# Shaping a minibinder for an ArsR/SmtB regulator

The target is a transcription factor from Thermosulfurimonas, a member of the ArsR/SmtB family of metalloregulators. The binder is an 88-residue minibinder.

Target sequence: MKRLTRRFKALGDGTRLSLLVLLSERPCCVCELAAALNLSQPTVTRHLQKLSDAGFVSAERHGFFQIYRLAPEDEEARRLLALTFEALKDDPAAEALREKLRRLEVGPPFLRKEVCGPCTGPEEKTLAEKEG

Starting binder sequence: PSEEEEQQTNLTTYSEIVDDAQNYLEEIIRNGGGTAAQRRLLREQVQAFYRFARRKYRRTGIPEYREWMRRLARLMRELQELEEALGQ

A model of the two together, with the target as the first chain:
Amino acid sequence: MKRLTRRFKALGDGTRLSLLVLLSERPCCVCELAAALNLSQPTVTRHLQKLSDAGFVSAERHGFFQIYRLAPEDEEARRLLALTFEALKDDPAAEALREKLRRLEVGPPFLRKEVCGPCTGPEEKTLAEKEG
Amino acid sequence: PSEEEEQQTNLTTYSEIVDDAQNYLEEIIRNGGGTAAQRRLLREQVQAFYRFARRKYRRTGIPEYREWMRRLARLMRELQELEEALGQ
């Protein structure tokens, strides 16, 4: 009961839905998420912690960047994310966010896949495996 | 958002990135210099961001980008001094 309540509360926020849409494209640093949403990094971090506490995302340090990714911790979290993305698949605001992320010129270049855009194969970075 | 708002967002984001890099170097120093892998990754990231800020400065002439290049160059020098002190 408590975990499911926490998960619905985490998803019941427009900013947190926006963060999930951005992270569905690729892992991002807090700086990229803040830029895409035009919010401060502390504000974005606070929202990401709520998503992490609910079991939807995880963070990892890479040099001076804090990198977040979708990381559903169990089947319930995975299904809730899938439902959320299905509900947002044709949402114009969600598509605008994806487009803005693709146009960003901040953050670590290795997260944007610019260098290896047409590259194929199983040796691509962990980023490609998260959709797995 | 307008072109002006997007540019202001980028400038705010760059300022925060430079602050984060400085804070991380200070953390590494407090923790005995960190590992060689941590220092190498920091150097690579600072260099990449320096080149990015330089490109933005060349395109726009906005003085904040040049100031961040100066701060990032100082960070690279401080990291070099740390590595020399550690015998790296």

The site on the target spans a largely helical patch from C31 to Q41, a strand-and-loop segment from R61 to F65, and a stretch of helix and loop from A96 to E114. None of these binders has been made or tested, so every structure and binding effect is a prediction.

Each variant is built on the current lead, meaning the best design so far, and compared with it. The first lead is the starting design, which has no reliably predicted position on the target.

## 1. E16F

The E16F variant is predicted to bind the target far more strongly than the starting design. The binder now takes a defined position, with F16, on its first helix, against target residues C31, A34, A35 and Q41. This patch is mostly small, nonpolar side chains, so it probably suits an aromatic ring much better than a charged glutamate, which is costly to remove from water. E16F is carried forward.

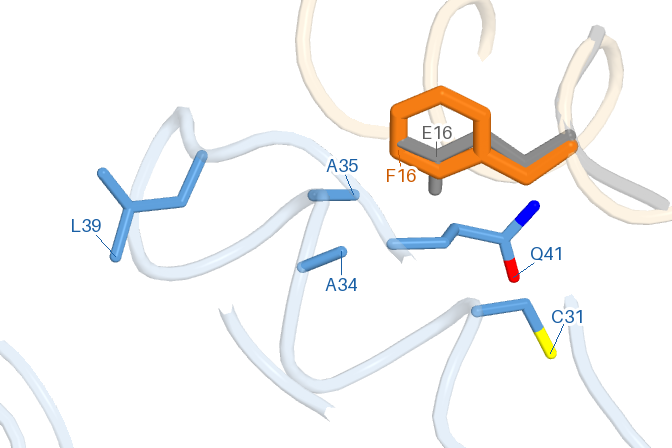
E16F near target C31, A34, A35 and Q41, with the old binder laid onto the new pose, the old side chain gray, the new one orange and target residues blue. Throughout, dashed lines are the polar contacts of just the one model drawn; the text follows the consensus of the predictions, so the two can differ.

## 2. N10H

The N10H variant is a weaker predicted binder than the current lead. On helix 1, N10 hydrogen-bonds to the backbone of target E105 and touches V106. Histidine keeps these contacts while adding L104 and a hydrogen bond to the R103 backbone. The added contacts do not explain the decline, though a rigid ring may fit less comfortably along this loop. N10 stays.

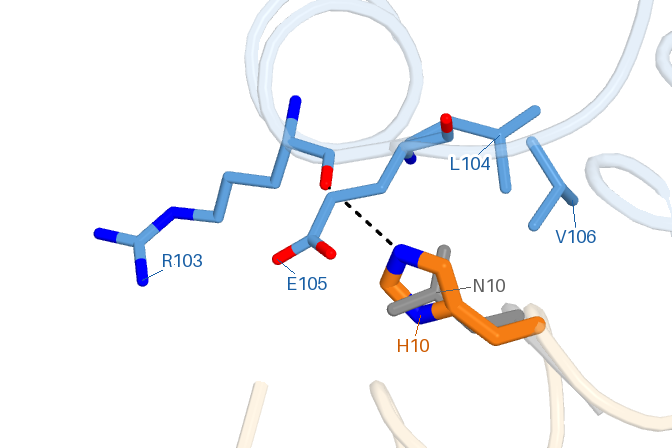
N10H beside target R103, L104, E105 and V106.

## 3. V46L

Calculations indicate that V46L is roughly neutral for complex formation. Valine and leucine at this helix 2 position both only graze target F64, so the extra carbon seems to find little to bury. Elsewhere, binder P1 gains contact with target E99, while binder N10 loses its packing against V106. The lead is unchanged.

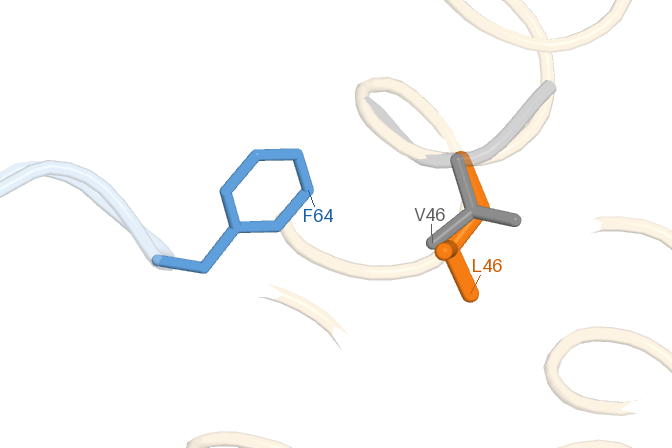
V46L beside target F64.

## 4. R55L

Against this target, R55L is modelled to be about as good a binder as the current lead. R55, on helix 2, has no consistent partner on the target, and leucine merely brushes target K130. The position probably lies too far toward the edge for its charge to matter much. The mutation is not kept.

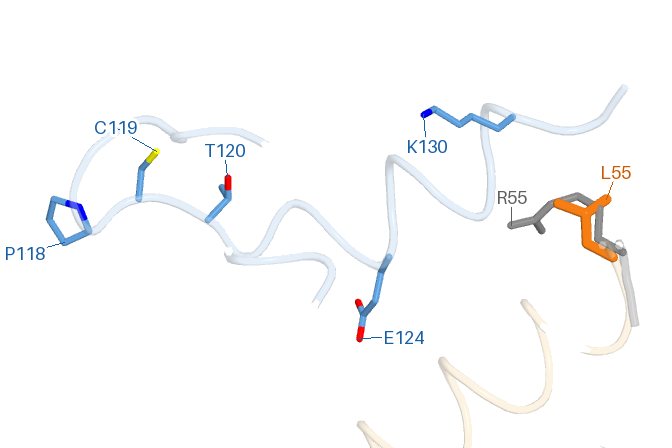
R55L with target P118, C119, T120, E124 and K130.

## 5. E6M

It seems from the predictions that E6M binds more strongly than the current lead. E6, early in helix 1, forms a salt bridge with target R103. Methionine gives that up and lies against both K100 and R103, whose long hydrocarbon stems can support a nonpolar neighbor.

Meanwhile, binder E3 takes up a salt bridge with R103, and binder P1 gains contact with target E99 and K100. The benefit may come from adding packing while R103 still has a charged partner. E6M joins E16F in the lead.

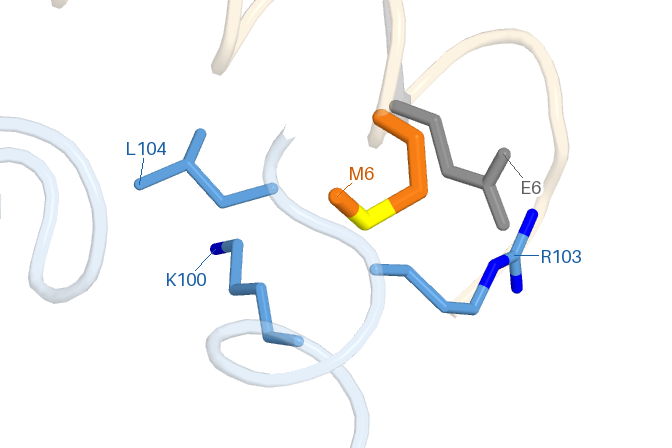
E6M beside target K100, R103 and L104.

## 6. A21P

The A21P variant is expected to be a far weaker binder than the current lead. A21 rests against target F64, but with proline there, the binder can no longer be placed with confidence. Proline lacks the backbone amide hydrogen that a helix relies on, so it probably distorts helix 1, which also carries M6 and F16. A21 stays.

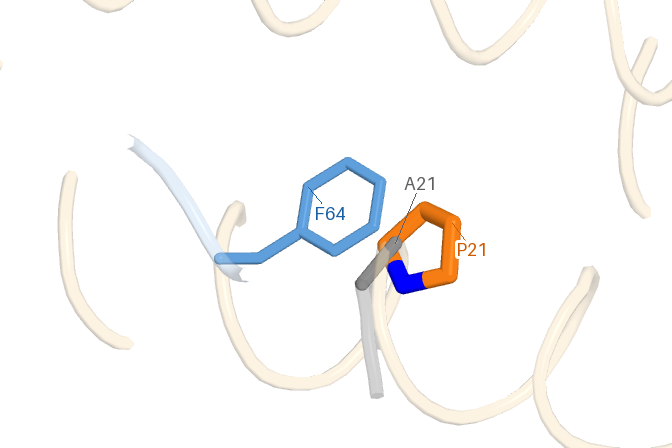
A21P with target F64.

## 7. P1Q and N10H

Calculations indicate that P1Q and N10H together disfavor complex formation. At the binder's N-terminus, Q1 keeps the contact with target K100 and the backbone hydrogen bond to R103, but loses E99. H10 still bonds to the backbone of target E105, but trades asparagine's packing and hydrogen bond at V106 for packing against L104 and E105. Binder E5 also loses its contact and salt bridge with K100.

N10H is unfavorable alone in variant 2, so it plausibly contributes, while the effect of P1Q cannot be separated. Neither is kept.

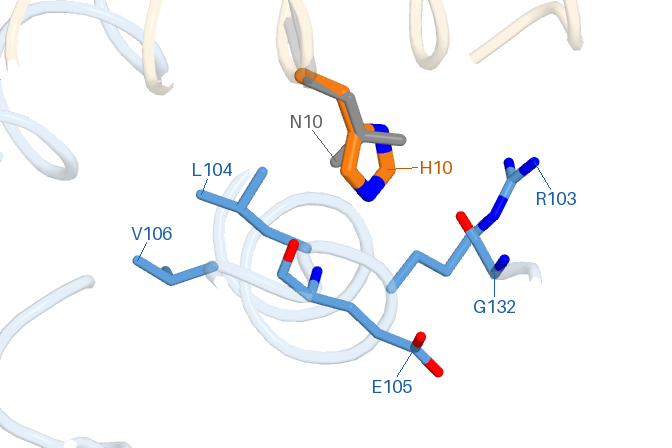
N10H with target R103, L104, E105 and V106.

## 8. T13L and Y14H

For this target, the variant with T13L and Y14H is a better predicted binder than the current lead. Both old residues, on helix 1, touch target V106, and T13 also meets E32. L13 keeps E32 and reaches C31 and L104, while H14 hydrogen-bonds to the backbone of E105. Both positions let go of V106, as does binder N10, and binder F52 gains contact with target G107.

Leucine may fill a nonpolar gap between two parts of the site, and histidine may help hold the loop, but neither mutation can be credited alone. Both enter the lead.

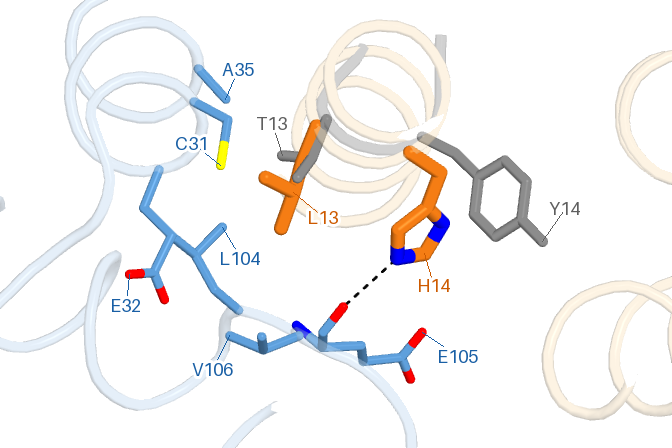
T13L and Y14H among target C31, E32, A35, L104, E105 and V106.

## 9. F16Y

In the models, F16Y seems to bind about as strongly as the current lead. Tyrosine preserves the ring's contacts with target C31, A34, A35 and Q41 and adds a hydrogen bond to the L39 backbone. That bond may only repay the cost of taking the hydroxyl out of water, leaving the ring to do the useful work. The lead retains F16.

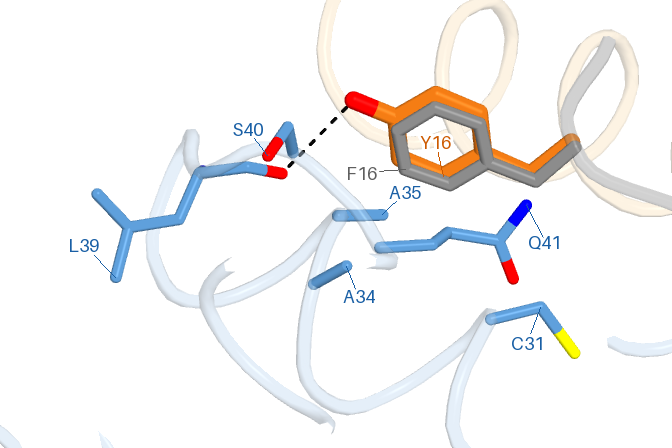
F16Y beside target C31, A34, A35, L39 and Q41.

## 10. T9I and A21L

The variant combining T9I and A21L is computed to be a weaker binder than the current lead. Both helix 1 positions keep their target partners: A35 and K100 for residue 9, and F64 for residue 21. However, binder Q45 loses its hydrogen bonds to the backbone of target H62 and F64, along with its contact with G63.

A bulkier residue 21 might nudge that segment away from Q45, although this pair does not isolate the cause. Both mutations are dropped.

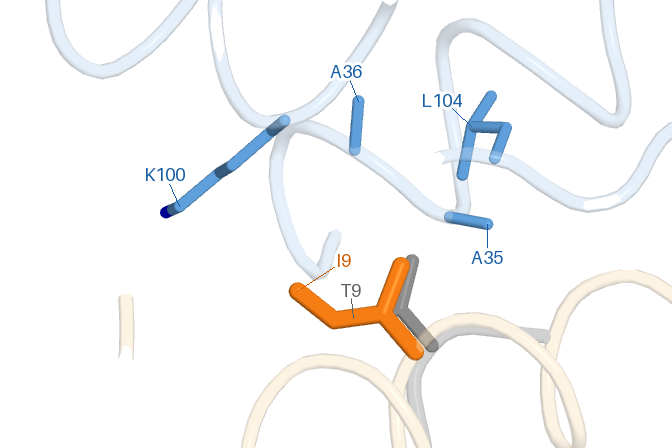
T9I beside target A35, A36, K100 and L104.

## 11. Q45I

According to the calculations, Q45I disfavors complex formation. From helix 2, Q45 hydrogen-bonds to the backbone of target H62 and F64 and nestles among G63, F64, F65, F110 and L111. Isoleucine retains only the phenylalanine contacts, and its side chain cannot form hydrogen bonds.

A new salt bridge from binder E27 to target R61, and packing of binder E5 against K100, do not make up the difference. Even among aromatic residues, the target's backbone appears to need a polar partner. Q45 stays.

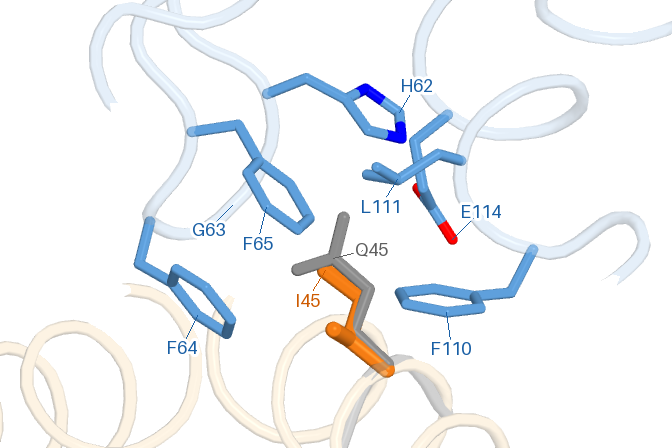
Q45I among target H62, G63, F64, F65, F110 and L111.

## 12. E3P

Toward this target, E3P is predicted to be about as good a binder as the current lead. The salt bridge from E3 to target R103 gives way to a glancing contact, suggesting that this charge pair adds little. Unlike position 21, position 3 is at the very start of helix 1, where proline is generally easy to accommodate. The lead keeps E3.

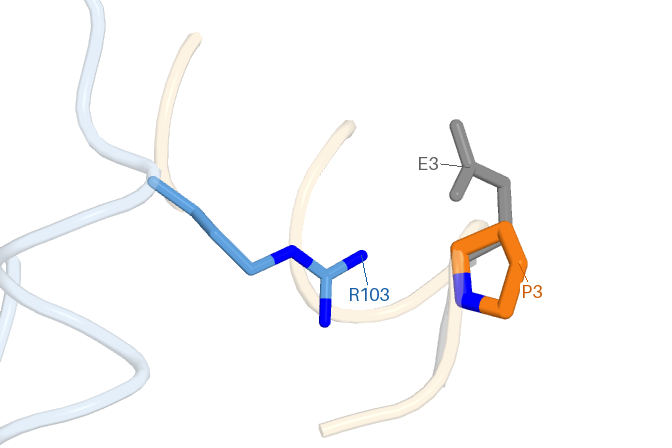
E3P beside target R103.

## 13. E44V

The modelled E44V variant appears to bind about as strongly as the current lead. Glutamate and valine at this helix 2 position both lean against target F110. The contact probably needs only a little hydrocarbon surface, which either can supply. E44V is not adopted.

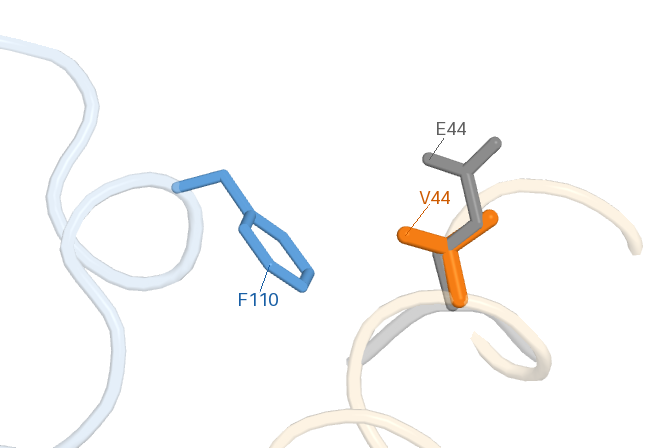
E44V beside target F110.

## 14. D20N

The D20N variant is essentially no different from the current lead in predicted binding. Asparagine preserves the hydrogen bond from this helix 1 position to target Q41, so a negative charge seems unnecessary. Binder T9 gains contact with target L104 and binder E27 pairs with R61, without a clear benefit. D20 remains.

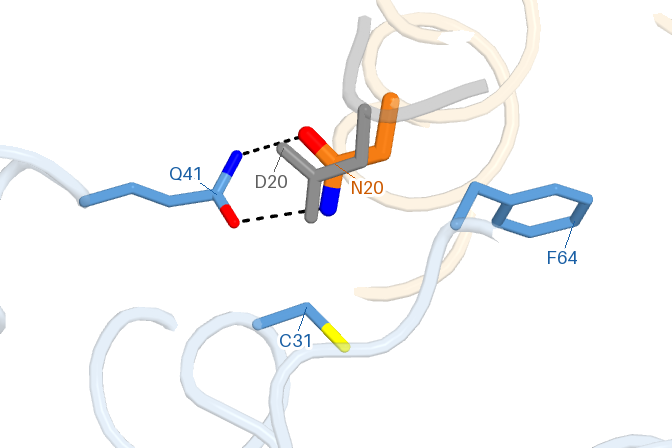
D20N with target C31, Q41 and F64.

## 15. N10Q

Calculations suggest that N10Q has little effect on complex formation. Like asparagine, glutamine touches target E105 and hydrogen-bonds to its backbone, and it also reaches L104. Nearby, binder E5 and T9 gain packing against target K100 and L104, respectively. Histidine also bonds to E105 yet fares worse, which hints that an amide fits here better than a ring. The lead keeps N10.

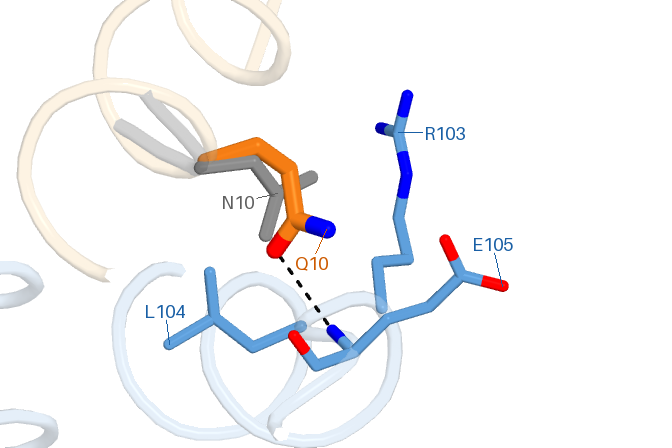
N10Q beside target R103, L104 and E105.

## 16. E5N

On this target, E5N is expected to be about as good a binder as the current lead. E5, near the start of helix 1, forms a salt bridge with target K100, whereas asparagine makes no lasting contact. Binder Q45 gains a hydrogen bond to target E114, so either that compensates or the salt bridge is worth little. E5N is not kept.

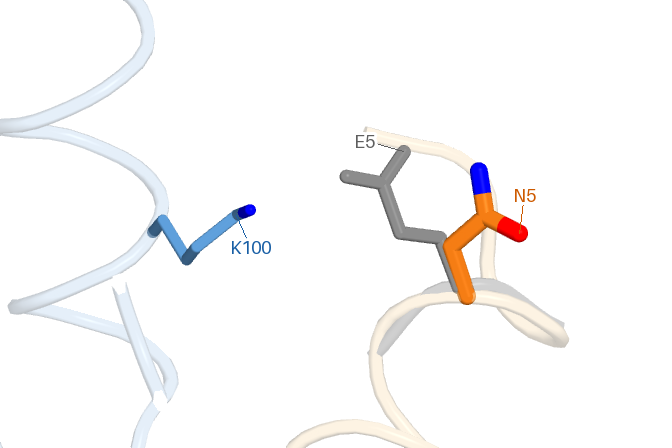
E5N with target K100.

## 17. E5Q

The predictions suggest that E5Q binds about as strongly as the current lead. Glutamine also gives up the salt bridge to target K100 and finds no regular partner, this time with nothing gained elsewhere. The salt bridge therefore looks dispensable, as charge pairs exposed to water often are. The lead is unchanged.

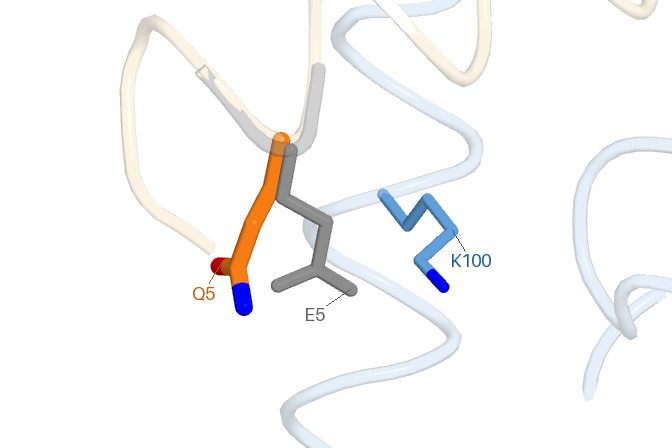
E5Q with target K100.

## 18. L13I

The L13I variant is a weaker binder than the current lead in the calculations. Isoleucine still meets target E32 and L104, but touches A35 in place of C31. Added contacts from binder T9 to target L104 and from binder F52 to E105 do not rescue it. The two side chains are the same size, so shape is the likely cause: isoleucine branches closer to the backbone and may fill the space toward C31 less well. L13 stays.

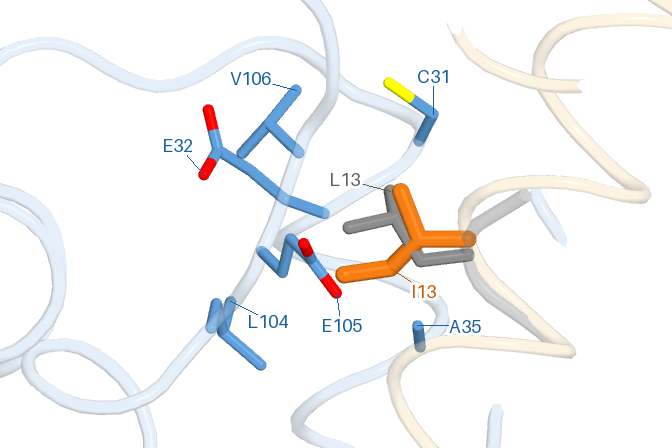
L13I among target C31, E32, A35 and L104.

## What this target wants from a binder

The best design overall is variant 8, which carries E6M, T13L, Y14H and E16F. It has a confidently modelled interface and is predicted to bind far better than the start.

Final binder sequence: PSEEEMQQTNLTLHSFIVDDAQNYLEEIIRNGGGTAAQRRLLREQVQAFYRFARRKYRRTGIPEYREWMRRLARLMRELQELEEALGQ

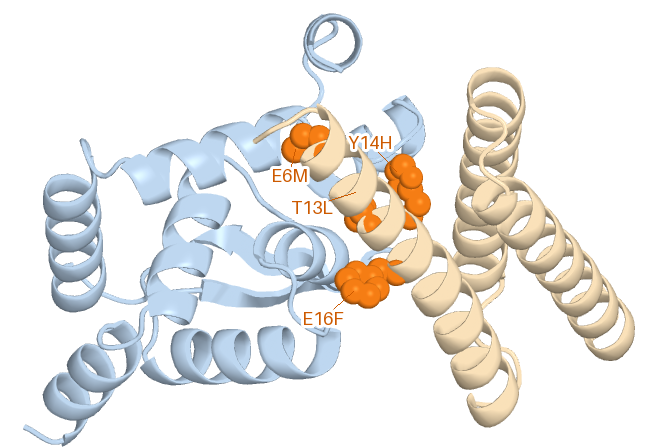
The whole final complex, with the target pale blue, the binder pale orange and the side chains that differ from the start as orange spheres.

The predictions favor well-fitted nonpolar side chains along binder helix 1. These are an aromatic ring at position 16 against target C31, A34 and A35, leucine at 13 between C31 and L104, and methionine at 6 along the stems of K100 and R103.

They also favor polar side chains where the target offers its backbone. That means glutamine at binder position 45 for target H62 and F64, and asparagine or glutamine at 10 for E105. Binder H14 also bonds to E105, though its benefit is seen only together with L13. Binder positions 3, 5, 20, 44, 46 and 55 tolerate the substitutions tried.

The choices to avoid, by these predictions, are glutamate at 16, proline within the helix at 21, histidine at 10, and isoleucine at 13 or 45, along with the combination of T9I and A21L. Extra contacts alone are a poor guide here, and a side chain seems to help when its shape and polarity match the surface it faces.